Client: The target is the anti-sigma F factor antagonist from Bacillus subtilis: SLGIDMNVKESVLCIRLTGELDHHTAETLKQKVTQSLEKDDIRHIVLNLEDLSFMDSSGLGVILGRYKQIKQIGGEMVVCAISPAVKRLFDMSGLFKIIRFEQSEQQALLTLGVAS

The starting design is an 82-residue minibinder: MTILERAAEGLLMLAEYFNPEAEAKAEEKDGYLYFEFKYIDDEGEEQIVRAVIDEKAKVVEEKHAPGNPLAIILHLFLEDVR

Predicted complex (target, then binder):
């Protein structure tokens, strides 16, 4: 199962995931983020994975798709607080060449110019 | 937008962010998308990623070094397009 907590701060969509991001749950994340981007004045995304216990290639795919969405409107995506297992997936896929990473949500917000 | 149009737009954008010093090419022809990206990697070696993608966003033909990171990114993105 996947828990999704979303909050908007200064045009940054802050997403906190808990549980598992896999082929069963990836579509839910895709739909919720897409809906938020359509309804709210969003310029950037911070994706906090601190409490994510599992992720597979379907999870990586959905994250990359949301990266494309935010880049299309001139924004940026920052992923933060990833576990060693999740970091290995990002390393193996080469996504660190594209998607920005920070150690904490606070640092991610600071890099986007948002006072925390 | 059609599936191939979304794929072309996304792959060109991802290639640009992947290596801004090089330019990718994408052409739709007869229901297929022909994607090609030639670039110099961090080790100074010339790399090529070619893919032919059908109207269901499936890769039907490809050429690249094994484990090429852009090729991996391409496949991950196309799963989202489908």
């Amino acid at each position: 199962s996947l828990g999704i907590d979303m909050n908007v701060k200064e045009s940054v969509l802050c997403i906190r995931l808990t549980g598992e991001l896999d082929h069963h749950t990836a579509e839910t994340l895709k739909q919720k983020v897409t809906q938020s981007l359509e309804k709210d004045d969003i310029r950037h995304i911070v994706l906090n994975l601190e409490d994510l216990s599992f992720m597979d290639s379907s999870g990586l795919g959905v994250i990359l798709g949301r990266y494309k969405q935010i880049k299309q409107i001139g924004g940026e995506m920052v992923v933060c607080a990833i576990s060693p297992a999740v970091k290995r997936l990002f390393d193996m896929s080469g996504l660190f060449k594209i998607i920005r990473f920070e150690q904490s949500e606070q640092q991610a917000l600071l890099t986007l110019g948002v006072a925390s | 937008m059609t599936i191939l149009e979304r794929a072309a737009e996304g792959l060109l954008m991802l290639a640009e962010y992947f290596n801004p010093e090089a330019e990718a090419k994408a052409e739709e022809k007869d229901g297929y998308l022909y994607f090609e990206f030639k670039y110099i990697d961090d080790e100074g070696e010339e790399q090529i990623v070619r893919a032919v993608i059908d109207e269901k966003a499936k890769v039907v033909e490809e050429k690249h070094a094994p484990g090429n990171p852009l090729a991996i990114i391409l496949h991950l993105f196309l799963e989202d397009v489908r």

How does it sit on the target?

Consultant: The prediction cannot place it with confidence. Every structure and outcome here is computed, and none has been confirmed by experiment.

Client: Let's compare each candidate with the baseline, meaning the best design so far. Briefly, what does mutating the binder's methionine 13 to glutamine do to binding?

Consultant: It is predicted to impair it, so Met13 stays. A greasy side chain in the first helix becomes polar, but neither version has a reliable pose to explain the loss.

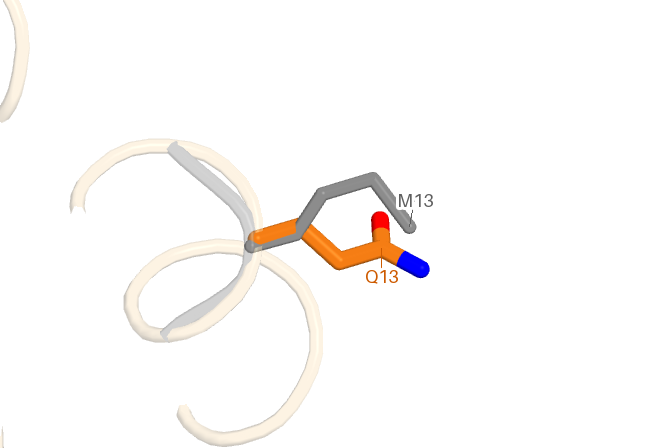
Methionine 13 to glutamine, with the old binder laid onto the new pose; old side chains are gray, new ones orange and target residues blue, though none is close enough to draw here. In every panel, a dashed line is a polar contact in that particular model; only those that persist from model to model count as bonds in the text.

Client: How would you classify the effect of glutamate 9 to asparagine?

Consultant: Predicted binding decreases, and Glu9 stays. The mutation removes a negative charge from the first helix, but with the placement still uncertain, I cannot point to a lost contact.

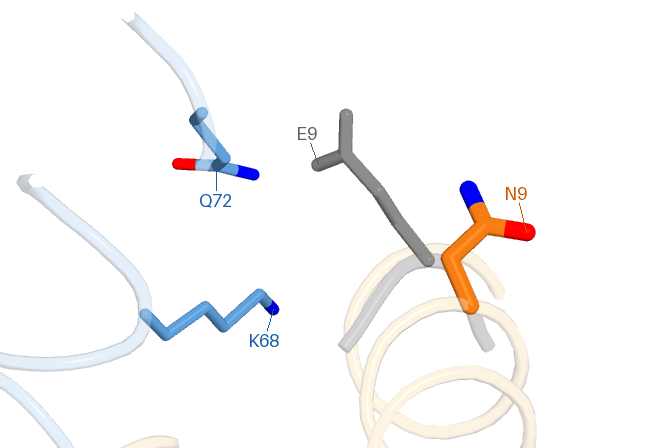
Glutamate 9 to asparagine, with the target's Lys68 and Gln72.

Client: Would tyrosine 17 to glutamine hurt the binder's grip?

Consultant: No, it is predicted to improve it, and this candidate becomes the baseline. The binder now takes a definite pose, with Gln17 in its first helix hydrogen bonding to the target's Tyr67 and resting against both that ring and Ile98. A slimmer, more flexible side chain may fit there more easily than tyrosine.

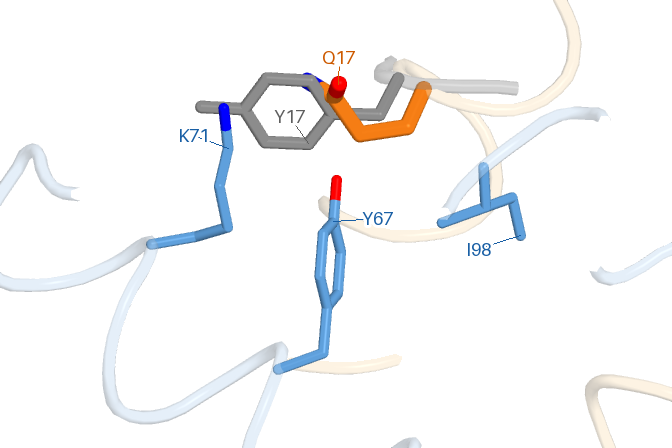
Tyrosine 17 to glutamine, with the target's Tyr67, Lys71 and Ile98.

Client: Is glutamine 17 to methionine something I'd regret ordering?

Consultant: Not really; predicted binding is about the same. Methionine gives up the hydrogen bond but still lies against the target's Tyr67 and Ile98, and also reaches Lys71. The added packing may offset the lost bond. The baseline keeps Gln17.

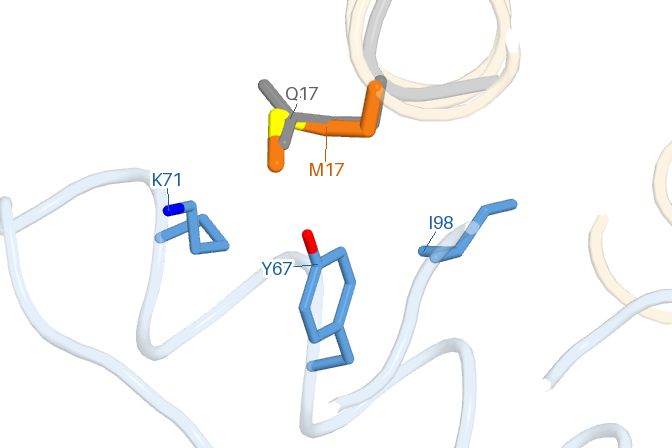
Glutamine 17 to methionine, with the target's Tyr67, Lys71 and Ile98.

Client: Imagine the baseline with only glutamate 9 changed to aspartate. How would its affinity compare?

Consultant: Predicted affinity is comparable, so Glu9 stays. Both acids form a salt bridge with the target's Lys68 and a hydrogen bond to its Gln72, although the shorter aspartate no longer lies along Lys68. Since neutral asparagine fares worse in the starting design, charge seems to matter more here than length.

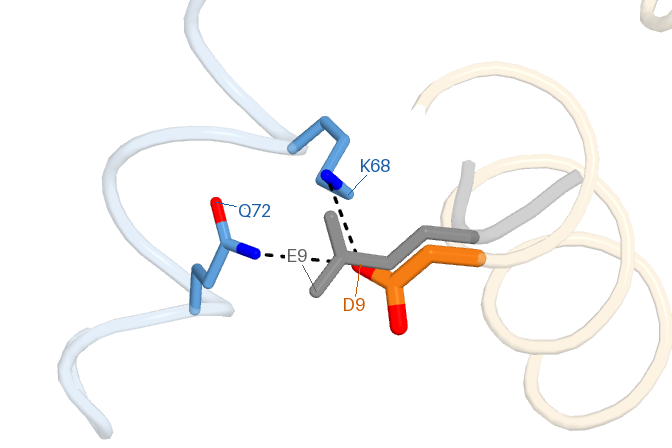
Glutamate 9 to aspartate, with the target's Lys68 and Gln72.

Client: In brief, aspartate 80 to histidine and binding?

Consultant: It impairs predicted binding severely and is dropped. Asp80, in the binder's second helix, forms salt bridges with the target's Lys30 and Arg66, touches Gly65, and hydrogen bonds to Lys30 through its own backbone. Histidine leaves no dependable pose, probably because a largely neutral ring cannot pair with those positive charges.

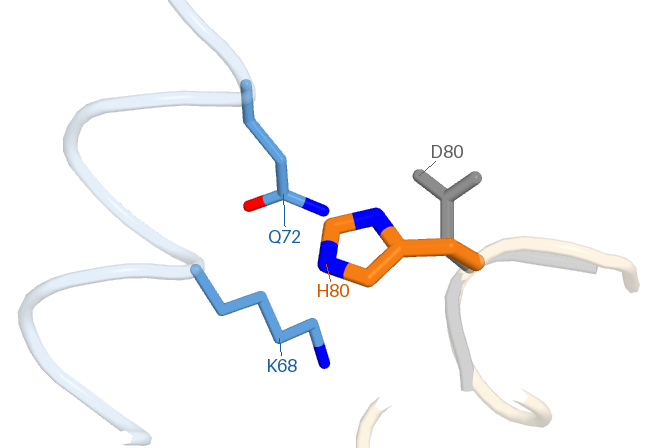
Aspartate 80 to histidine, with the old binder laid onto the new pose and the target's Lys68 and Gln72 drawn.

Client: Does aspartate 42 to tyrosine leave binding increased, decreased or unchanged?

Consultant: Decreased, in the prediction. Asp42 sits in a binder loop and forms a salt bridge with the target's Lys97. Tyrosine lacks the charge for that pairing, which may be why the pose becomes uncertain. Asp42 stays.

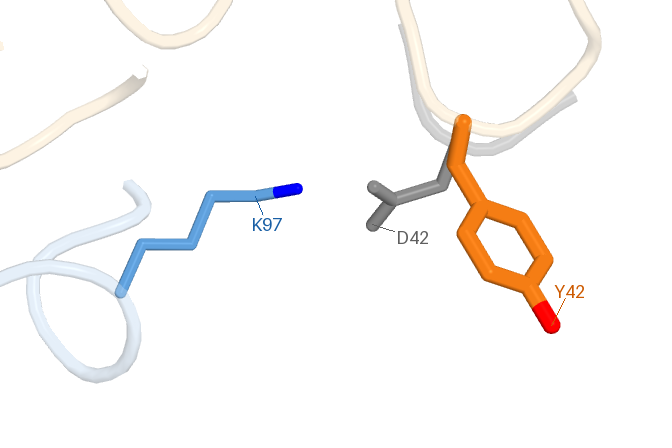
Aspartate 42 to tyrosine, with the target's Lys97.

Client: Would glutamine 17 to glutamate, together with isoleucine 73 to methionine, loosen the grip?

Consultant: No, binding is expected to hold steady. Glu17 keeps glutamine's contacts and adds a salt bridge with the target's Lys71. In the second helix, Met73 meets the target's Leu64, Gly94 and Ile98 as isoleucine does, and also reaches Leu95. The extra contacts bring no net gain, and the two effects cannot be separated. Neither mutation is kept.

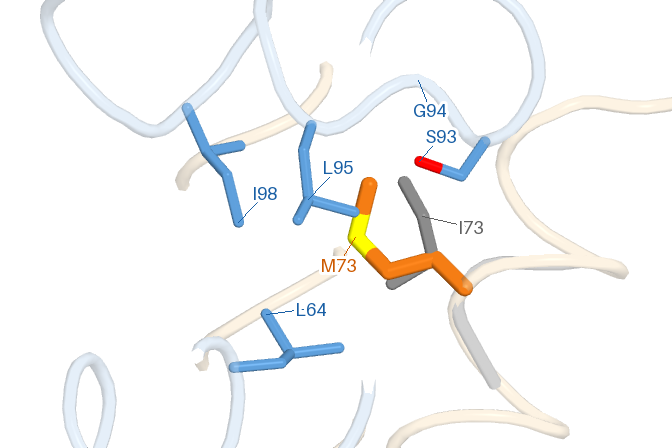
Isoleucine 73 to methionine, with the target's Leu64, Ser93, Gly94, Leu95 and Ile98.

Client: Would I regret ordering aspartate 42 to tryptophan?

Consultant: Probably; predicted binding gets far worse, so Asp42 stays. The loop again loses the charge that pairs with the target's Lys97, and the binder cannot be placed reliably. Both aromatic replacements fare badly, suggesting that this spot prefers a small acid.

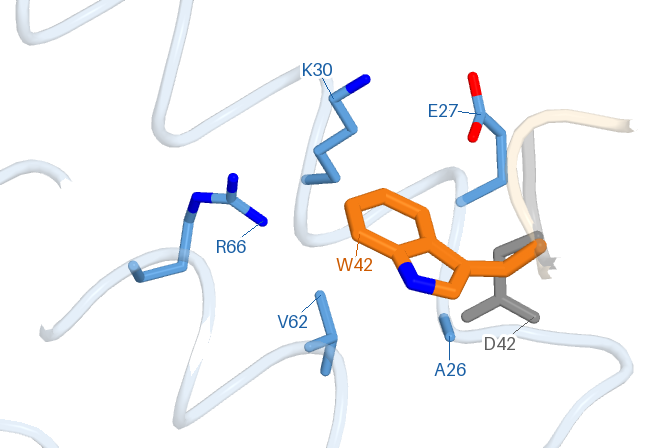
Aspartate 42 to tryptophan, with the old binder laid onto the new pose and the target's Ala26, Glu27, Lys30, Val62 and Arg66 drawn.

Client: Suppose the only change is isoleucine 73 to histidine. How does affinity compare?

Consultant: Predicted affinity is far lower, and Ile73 stays. Isoleucine nestles against the target's Leu64, Gly94 and Ile98, whereas histidine yields no clear pose. A rigid, polar ring may fit this mostly nonpolar patch poorly, where flexible methionine appears able to adapt.

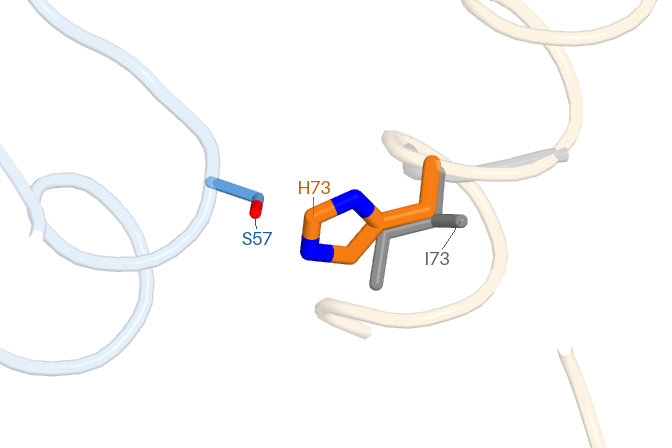
Isoleucine 73 to histidine, with the old binder laid onto the new pose and the target's Ser57 drawn.

Client: Briefly, methionine 13 to phenylalanine?

Consultant: It greatly improves predicted binding and gives a new baseline. Phe13 lies against the same target residues as methionine: Lys68, Lys71 and Gln72. Its flat ring may cover the lysines' hydrocarbon stems better, though unchanged partners hardly explain so large a gain. Elsewhere, the binder's Leu14 shifts from the target's Ile98 to Leu64, and the binder's Glu79 gains a hydrogen bond to the target's Ser58, while Gln17 loses its bond to the target's Tyr67.

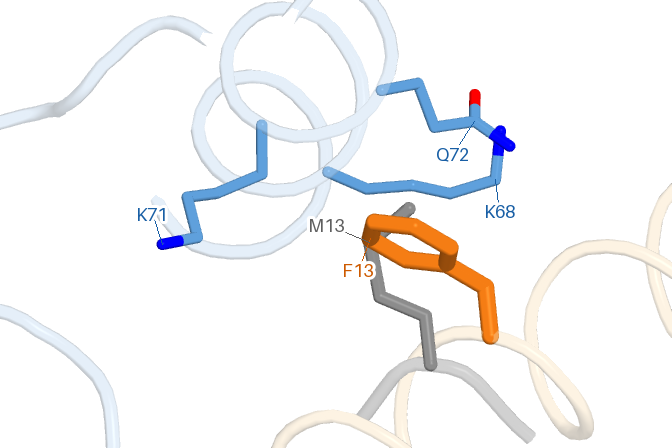
Methionine 13 to phenylalanine, with the target's Lys68, Lys71 and Gln72.

Client: Classify phenylalanine 13 to glutamine combined with isoleucine 72 to tryptophan.

Consultant: Predicted binding is sharply decreased, so both are discarded. Gln13 touches and hydrogen bonds to the target's Lys68 but lets go of Lys71 and Gln72, and the binder's Glu9 loses its salt bridge and hydrogen bond. Trp72, in the second helix, meets the target's Ser93 just as isoleucine does. Glutamine at 13 is a likely contributor, since it also hurts the starting design, but tryptophan may share the blame.

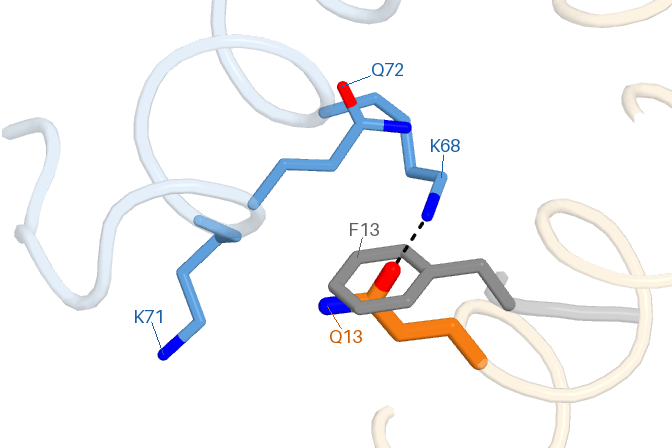
Phenylalanine 13 to glutamine, with the target's Lys68, Lys71 and Gln72.

Client: Would leucine 76 to alanine weaken the hold on the target?

Consultant: No, it is predicted to strengthen it greatly, and Ala76 joins the baseline. Leucine at this second-helix position touches the target's Ser57 and Leu60, while alanine touches only Leu60. Less bulk may let the binder settle more comfortably. Consistent with that, its Phe13 trades the target's Gln72 for Tyr67, and its Gln17 regains the hydrogen bond to that tyrosine.

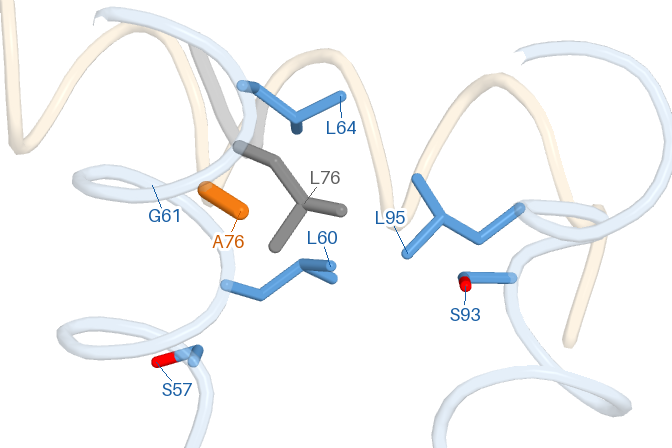
Leucine 76 to alanine, with target residues including Ser57, Leu60, Gly61 and Leu64.

Client: Is isoleucine 73 to serine an order I'd regret?

Consultant: Not really; modelled binding is essentially unchanged. In this baseline, Ile73 rests on the target's Leu64 and Ser93. Serine instead hydrogen bonds to the backbone of Ser93, which may compensate for the lost packing. Polarity alone therefore seems unlikely to be histidine's problem here, and shape may matter more. The baseline keeps Ile73.

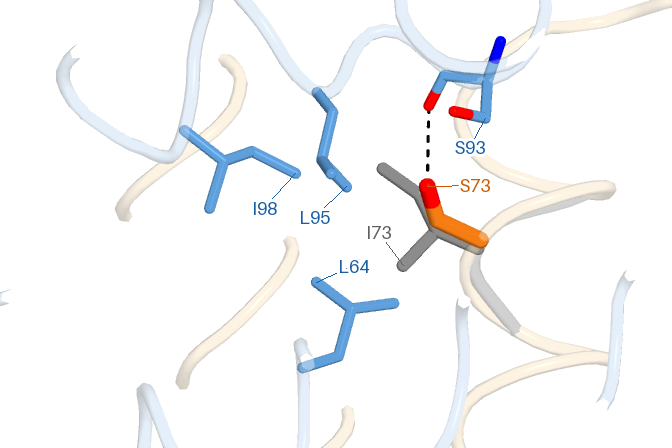
Isoleucine 73 to serine, with the target's Leu64, Ser93, Leu95 and Ile98.

Client: Imagine arginine 6 to glutamate along with phenylalanine 13 to methionine. How would affinity compare?

Consultant: Predicted affinity is slightly higher, so both are carried forward. In the first helix, Arg6 has no steady target contact, while Glu6 just grazes the target's Lys68. Met13 keeps phenylalanine's target partners, Tyr67, Lys68 and Lys71. A negative charge may suit this lysine-rich surface better than a positive one, but neither mutation appears alone on this baseline, so neither can take the credit.

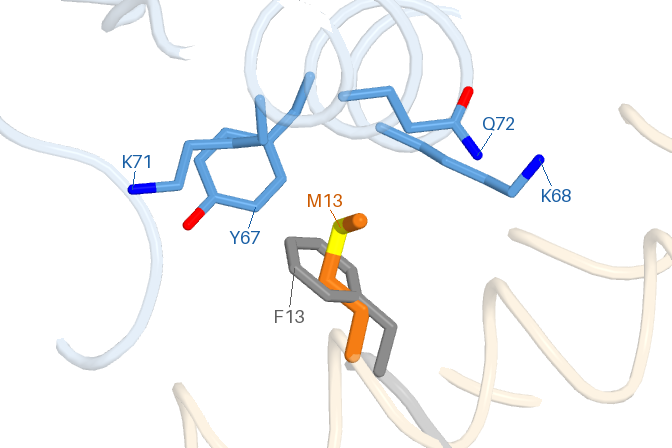
Phenylalanine 13 to methionine, with the target's Tyr67, Lys68, Lys71 and Gln72.

Client: Which design is best overall?

Consultant: That last candidate: MTILEEAAEGLLMLAEQFNPEAEAKAEEKDGYLYFEFKYIDDEGEEQIVRAVIDEKAKVVEEKHAPGNPLAIILHAFLEDVR

It differs from the start by arginine 6 to glutamate, tyrosine 17 to glutamine and leucine 76 to alanine, with position 13 back at methionine. Its predicted binding is far better than the start's, and its interface is modelled with confidence.

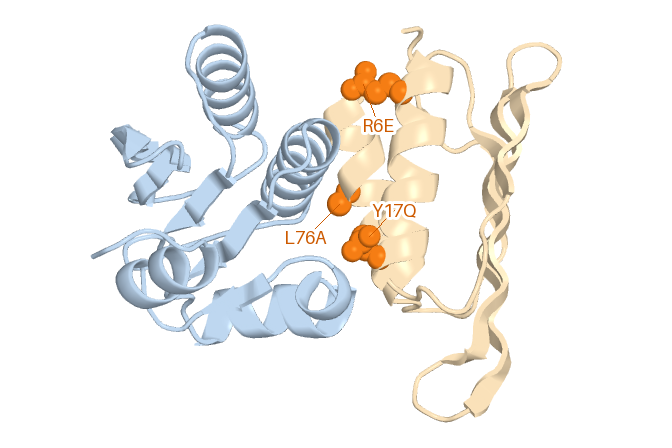
The final complex, with the target pale blue, the binder pale orange and the side chains that differ from the start as orange spheres.

Client: So what does this target want from a binder?

Consultant: The predictions favor two helices presenting a nonpolar center bordered by acids. In the center, the binder's Leu14, Phe18, Ile73 and Phe77 together cover the target's Leu64 and Ile98. At the edges, binder position 9 needs glutamate or aspartate for the target's Lys68, Asp42 pairs with the target's Lys97, and Asp80 meets the target's Arg66 and Lys30.

Elsewhere on the binder, they favor a small alanine at 76 and methionine or phenylalanine at 13, with phenylalanine well ahead in the only direct comparison. Position 17 suits a flexible side chain such as glutamine or methionine, and 73 accepts serine as well as isoleucine. They argue against removing the acids at 9, 42 and 80, and against glutamine at 13, tyrosine at 17, histidine at 73 and leucine at 76.